Q: The target is a GYD domain-containing protein from Nitrospina sp., with this sequence: MAKYHILGKFTDQGIKNVKETVKRSERFEEMAKGKGVEITEIMWLLGEHDVFCIAEAENDQTVTALLLQAGSLGFLTTSTSRAFTRDEMEDIVKQMN

The starting antibody Fv, numbered sequentially along each chain, is: VH: QVQLVQSGAELKKPGSSVKVSCKASGYTSTRLILNWVKQAPGQGLEWIGRIKLSNGETHYNQDFKDKATLTVDKSTNTAYMELSSLRSEDTAVYYCARSFAASLIDWGQGTLVTVSS VL: DIQMTQSPSTLSASVGDRVTITCKASENINNHLSWYQQKPGKAPKLLIYGASNLKTGVPSRFSGSGSGTDFTLTISSLQPDDFATYYCGQFYTDVLTFGQGTKVEVK

Backbone model:
Amino acid sequence: MAKYHILGKFTDQGIKNVKETVKRSERFEEMAKGKGVEITEIMWLLGEHDVFCIAEAENDQTVTALLLQAGSLGFLTTSTSRAFTRDEMEDIVKQMN
Amino acid sequence: QVQLVQSGAELKKPGSSVKVSCKASGYTSTRLILNWVKQAPGQGLEWIGRIKLSNGETHYNQDFKDKATLTVDKSTNTAYMELSSLRSEDTAVYYCARSFAASLIDWGQGTLVTVSS
Amino acid sequence: DIQMTQSPSTLSASVGDRVTITCKASENINNHLSWYQQKPGKAPKLLIYGASNLKTGVPSRFSGSGSGTDFTLTISSLQPDDFATYYCGQFYTDVLTFGQGTKVEVK
């Protein structure tokens, strides 16, 4: 399973309706499970970004489908990175040279 | 990849108890959730319950609430299922299986428990 | 608890046949349904999650469809390796439930 680091910013619609943000996150987790994505962390942030989550899935296509579907609702824009664990990074570093 | 290795087959007398183990390896997430599933000979799959390895939090099928007890040893990353007051209808293969995204994605090899006089 | 009803219970088929197995939930489960294959003496194996998504490594001849209460597993052209028992399982509620199983056997 691959891990993903996801940062979100509220759109104008998202911040206007921010009282619903926790309920929206619960619906997002339900949607994720149905697409084969496990959300392991969700937090709200003070700063440039408003929401943070960690996702686990078989591949990039699976996560992309989730994020496009969720993003089409118009409450968040997202920035996503493929994340590597300590053990994965140790193996990657061994492949240098 | 998570691998689930279960304890070996058990032959038990009616009225006794048995404790089946399921050791998880290759996964360090605090969100590891293991399920137990019963399959009696020639029968289908019946969910017993689940346990979160990190804190021992459980949910049970009502039908197994008085039969099965789920526990965890967090230091060994091992889940346990104890079956009490064994009867012949408890004869089955018992599987542990990992929850992932509305599915049971990894399965142990199964543990045969036979209850016979 | 949500009852899962599979049909048929047993299906006789030949290599090359199109095989269809149905699973009906007693209540709406959205798409939180998975399909499993089991061969004698082996643990079940996940084939399909979220009603329609193939697990990595599962042959493309397997497909799933449905949402709500009615779900279908299809094998487009049955292969010798596909003779097995198939189960659906719902994970929408806190109490997981399975269909009774469908045995696919040689005609």

A: All structures and effects here come from a prediction model, and real binding may differ.

Q: Tell me plainly whether heavy-chain A101→R/A102→M/light-chain K55→V is predicted to help or harm binding.

A: It harms, and no reliable pose emerges. Heavy-chain A101 lies against target K33 and G36, hydrogen-bonding through its backbone to target E38. Heavy-chain A102 and light-chain K55 only graze target K33 and E58, respectively. Larger side chains may crowd this close fit, though no single mutation can be blamed.

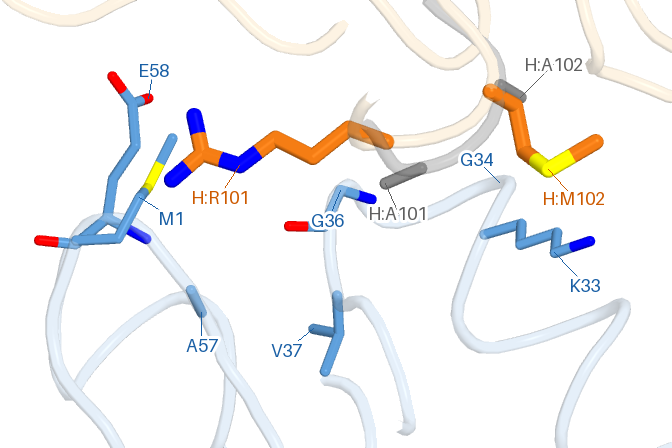
Heavy-chain A101→R/A102→M is laid onto the earlier pose near target K33, G36 and E38's neighbor V37, with old side chains gray, new ones orange and target residues blue. Here and below, any dashes link polar atoms that lie close in one sampled model; the text counts only contacts that most of the models share.

Q: Rank heavy-chain T30→P/R31→K against the running best: which is predicted to bind more strongly?

A: The variant appears stronger and becomes the running best. In CDR-H1, R31 rests on target T40, whereas K31 packs against target E38 and forms a salt bridge with it. Heavy-chain position 30 has no lasting contact either way, and light-chain N31 loses a hydrogen bond to the target's G34 backbone. The charge pairing plausibly helps, but proline could also contribute by stiffening the loop.

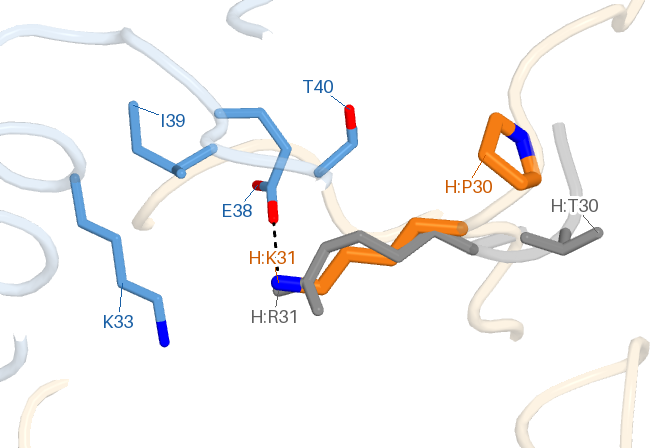
Heavy-chain T30→P/R31→K is shown with target K33, E38, I39 and T40.

Q: With heavy-chain K31→R/A102→E, would the modelled complex be more or less stable?

A: Much less stable, with no dependable pose. The mutations replace the lysine paired with target E38 and the small CDR-H3 alanine touching target K33. Arginine is tolerated in the starting design, so suspicion leans toward the glutamate, which may be too large here despite the nearby positive charge.

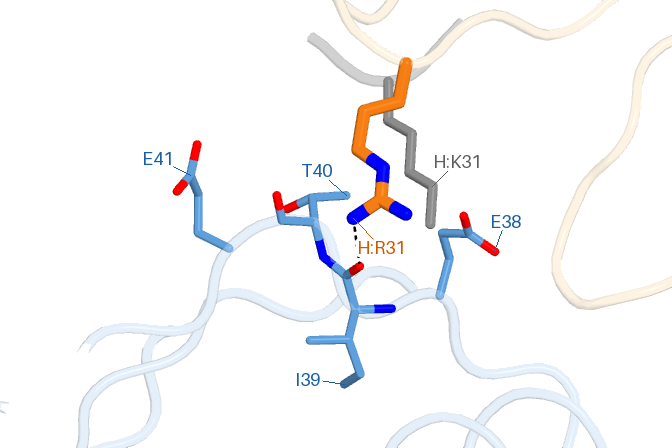
Heavy-chain K31→R is shown with target E38, I39, T40 and E41.

Q: Would heavy-chain F100→V/light-chain Y92→K give a stronger or weaker predicted binder?

A: Weaker, and its placement is uncertain. Heavy-chain F100 in CDR-H3 packs against target M1, E38 and E56, while light-chain Y92 in CDR-L3 hydrogen-bonds to target E30. Valine probably covers too little surface, and any attraction between lysine and target E30 fails to rescue the pair.

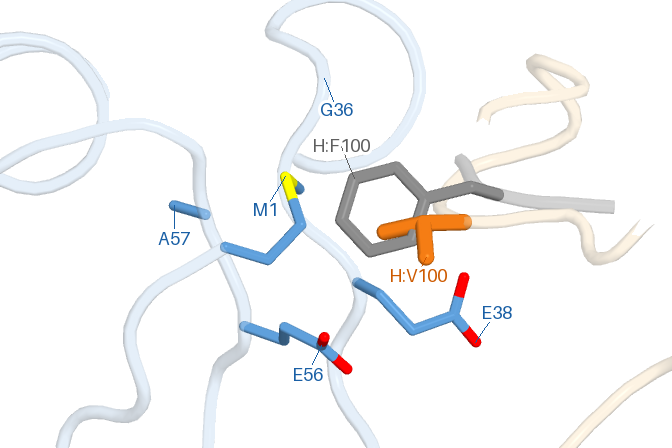
Heavy-chain F100→V is shown with target M1, E38 and E56.

Q: Does heavy-chain F100→M/light-chain G50→Y help or harm in the model?

A: It harms greatly, leaving no trustworthy pose. Methionine is hydrophobic but lacks the flat ring that lies on target M1, E38 and E56. Light-chain G50 just brushes target G34, where a tyrosine may not fit. Either mutation could be responsible.

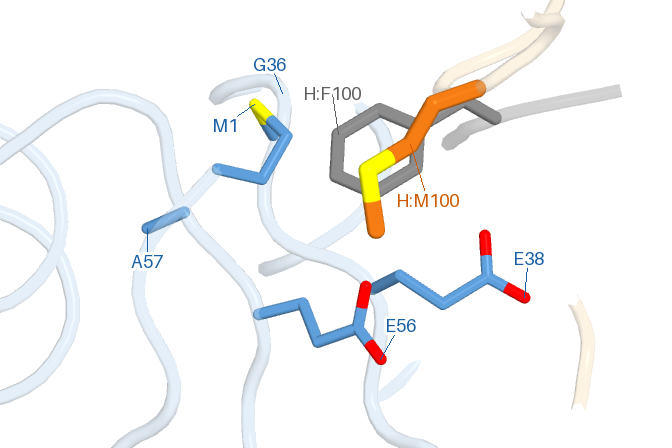
Heavy-chain F100→M is shown with target M1, E38 and E56.

Q: Which is expected to bind more strongly, the running best or heavy-chain F100→Y/I105→V/light-chain L54→G?

A: The running best, by far; the variant cannot be placed confidently. Heavy-chain I105 and light-chain L54 only skim target M1 and E58, respectively. Tyrosine keeps the ring at heavy-chain 100, but its hydroxyl may fit poorly, and the light-chain glycine could loosen CDR-L2.

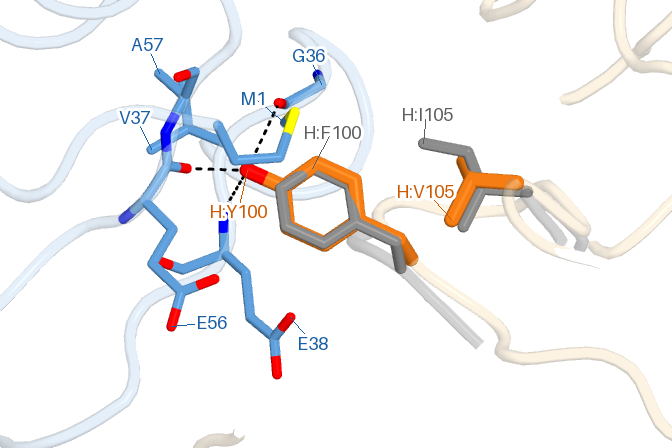
Heavy-chain F100→Y/I105→V is shown with target M1, E38 and E56.

Q: Would heavy-chain S99→E make the predicted complex more or less stable?

A: About equally stable, so the running best stands. Neither side chain at this CDR-H3 position keeps contact with the target. Heavy-chain K31 gains a salt bridge to target E29 but also nears the like-charged target K33, and those effects may cancel.

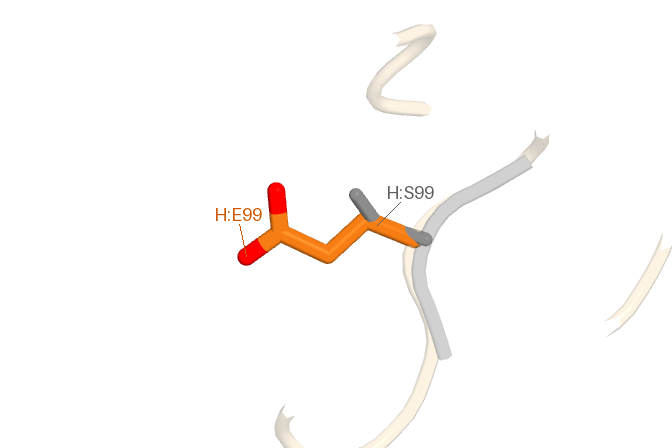
Heavy-chain S99→E is shown with no target residue close enough to draw.

Q: Would you expect a stronger or weaker binder from light-chain N31→D/N53→L/D94→K?

A: Stronger in the prediction, and all three carry forward. In CDR-L1, D31 keeps the asparagine's packing on target G34 and adds a salt bridge to target K35. In CDR-L2, N53 only grazes target G34, whereas L53 packs on target K35. Light-chain 94 stays clear of the target. The pairing suits lysine, with an acid for its charged tip and a hydrophobic partner for its carbon chain, though the credit cannot be divided.

Elsewhere, heavy-chain K31 gains a salt bridge to target E29 and a hydrogen bond to the target's I39 backbone. Light-chain Y49 shifts its packing from target K35 to E58, and heavy-chain S29 loses a hydrogen bond to target E56.

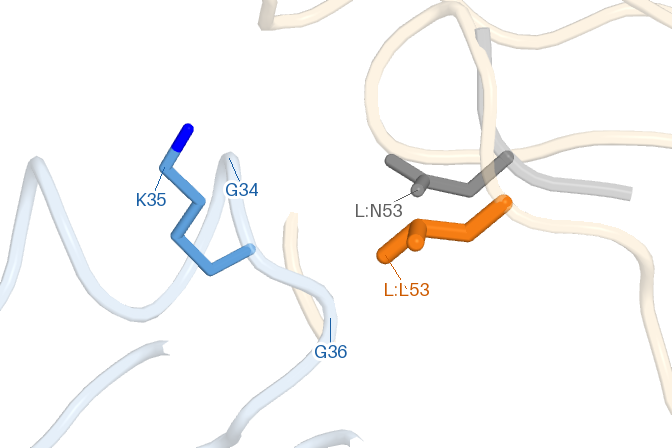
Light-chain N53→L is shown with target G34, K35 and G36.

Q: Is heavy-chain Y27→W/light-chain Y49→F/T56→L predicted to help or harm?

A: It harms severely, and no clear pose remains. Light-chain Y49, a framework residue, packs on target G36 and E58 and hydrogen-bonds to the latter. Light-chain T56 bonds to that same glutamate through both backbone and side chain. Removing both hydroxyls probably leaves the acid short of partners. Heavy-chain Y27 has no regular target contact, though an indirect effect is possible.

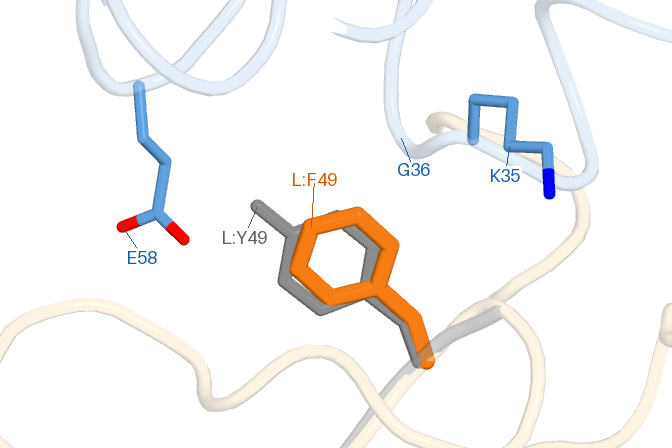
Light-chain Y49→F is laid onto the earlier pose with target K35, G36 and E58.

Q: How does heavy-chain Y27→N/F100→T/light-chain T56→R rank against the running best for predicted binding?

A: The running best is far stronger, and the variant finds no convincing pose. Besides the noncontacting heavy-chain Y27, this replaces the ring on target M1, E38 and E56 and the threonine holding target E58. Arginine complements glutamate in charge, but may be too long to reproduce threonine's close hydrogen bonding.

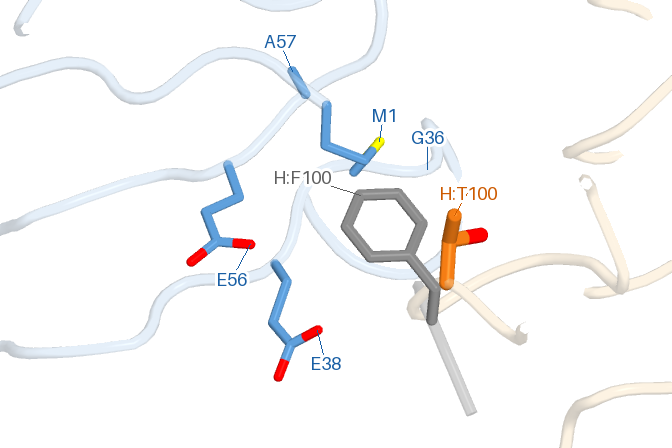
Heavy-chain F100→T is shown with target M1, E38 and E56.

Q: If heavy-chain Y27→N/A102→E/light-chain K55→N went in, would the computed complex be more or less stable?

A: Less stable, and the antibody sits differently. Heavy-chain A102 grazes target K33, but E102 packs on target K23 and forms a salt bridge with target R27. Light-chain 55 loses its faint touch on target E58, and heavy-chain 27 still makes no contact. A new salt bridge need not compensate for leaving the earlier pose.

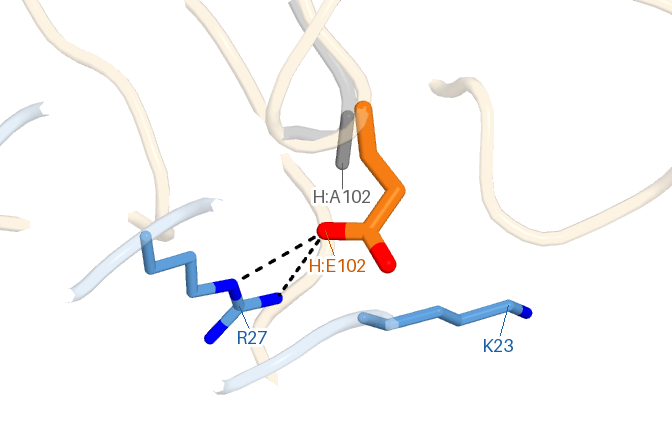
Heavy-chain A102→E is shown with target K23 and R27, with the old binder laid onto the new pose.

Q: Does heavy-chain K31→W make a stronger or weaker binder in the model?

A: Far weaker, without a credible pose. The lysine forms salt bridges with target E29 and E38 and hydrogen-bonds to the target's I39 backbone. This mutation stands alone, so the cost belongs to this position. A bulky, neutral ring apparently suits the acidic patch poorly.

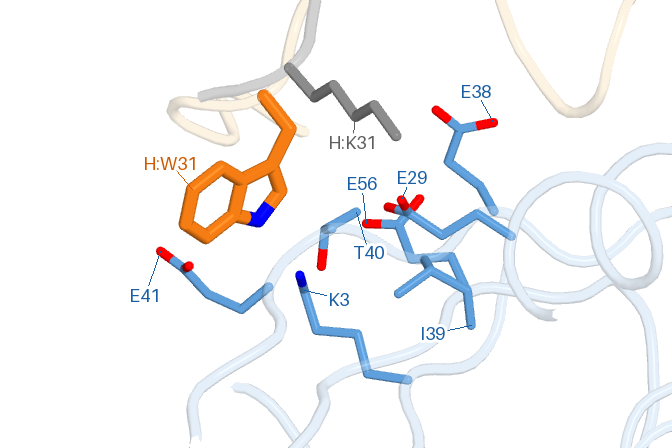
Heavy-chain K31→W is shown with target E29, E38, I39 and T40.

Q: Plainly, is heavy-chain A102→S expected to help or harm binding?

A: It helps and joins the running best. Alanine brushes target K33, while serine brushes both target K33 and G34. Light-chain H32 also gains packing on those two residues. The small polar side chain may let the neighboring loops settle more snugly against the target helix.

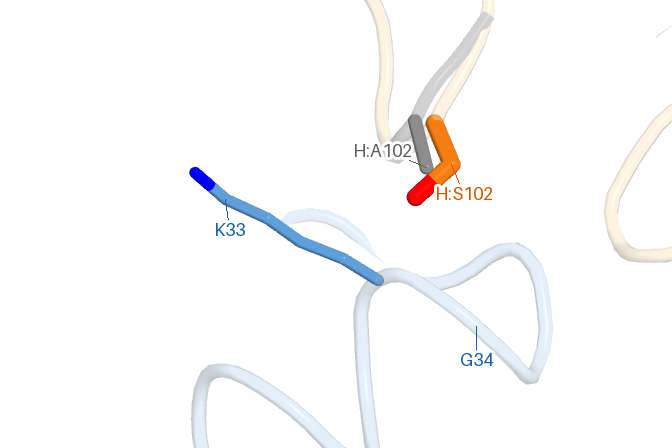
Heavy-chain A102→S is shown with target K33 and G34.

Q: Rank heavy-chain K52→N/light-chain V95→S against the running best: which binds more strongly in the prediction?

A: The variant appears stronger, and both mutations are kept. Neither position, in CDR-H2 and CDR-L3 respectively, holds a target contact before or after, and heavy-chain I105 loses packing on target M1. The contacts do not explain the gain.

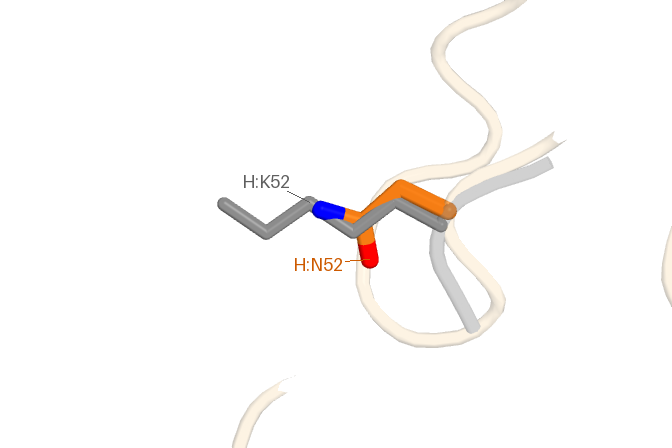
Heavy-chain K52→N is shown with no target residue close enough to draw.

Q: Would heavy-chain F100→L/S102→Q/light-chain Y49→R leave the modelled complex more or less stable?

A: Much less stable, with the pose unresolved. Heavy-chain 100 loses the ring that covers target M1, E38 and E56, and heavy-chain 102 grows beside target K33 and G34. Light-chain 49 loses the tyrosine against target G36 and E58. Any of these could account for the drop.

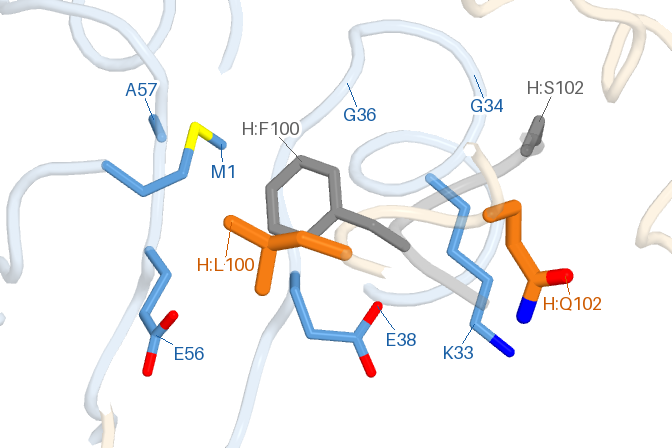
Heavy-chain F100→L/S102→Q is shown with target M1, K33, G34, E38 and E56.

Q: Which design comes out best overall?

A: The one from round 14, carrying heavy-chain T30→P/R31→K/K52→N/A102→S and light-chain N31→D/N53→L/D94→K/V95→S. It is predicted to bind far better than the start, with moderate confidence in its interface. Its sequence is: VH: QVQLVQSGAELKKPGSSVKVSCKASGYTSPKLILNWVKQAPGQGLEWIGRINLSNGETHYNQDFKDKATLTVDKSTNTAYMELSSLRSEDTAVYYCARSFASSLIDWGQGTLVTVSS VL: DIQMTQSPSTLSASVGDRVTITCKASENINDHLSWYQQKPGKAPKLLIYGASLLKTGVPSRFSGSGSGTDFTLTISSLQPDDFATYYCGQFYTKSLTFGQGTKVEVK

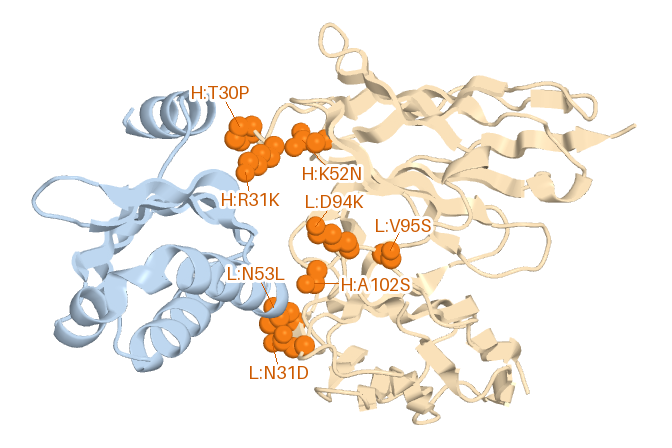
The whole final complex shows the target in pale blue and the binder in pale orange, with side chains that differ from the start as orange spheres.

Q: What does this target want from a binder?

A: The predictions favor phenylalanine at heavy-chain 100, covering target M1, E38 and E56. Every replacement fares worse, though always alongside other mutations. Next to it they favor small residues: heavy-chain A101, lying on target K33 and G36 with its backbone bonded to target E38, and heavy-chain S102. Lysine is favored at heavy-chain 31, although in the final model it rests on target T40 without its earlier salt bridges. Heavy-chain S29 hydrogen-bonds to target E56.

On the light chain, they favor an acid at 31 and leucine at 53 around target K35. Light-chain H32 packs along the target helix and, with light-chain Y92, hydrogen-bonds to target E30. Target E58 is held by the hydroxyl-bearing light-chain Y49 and T56 and the positive light-chain K55.

The predictions argue against bulk at heavy-chain 101 and 102, tryptophan at heavy-chain 31, and giving up these aromatic and hydrogen-bonding contacts merely to add a complementary charge.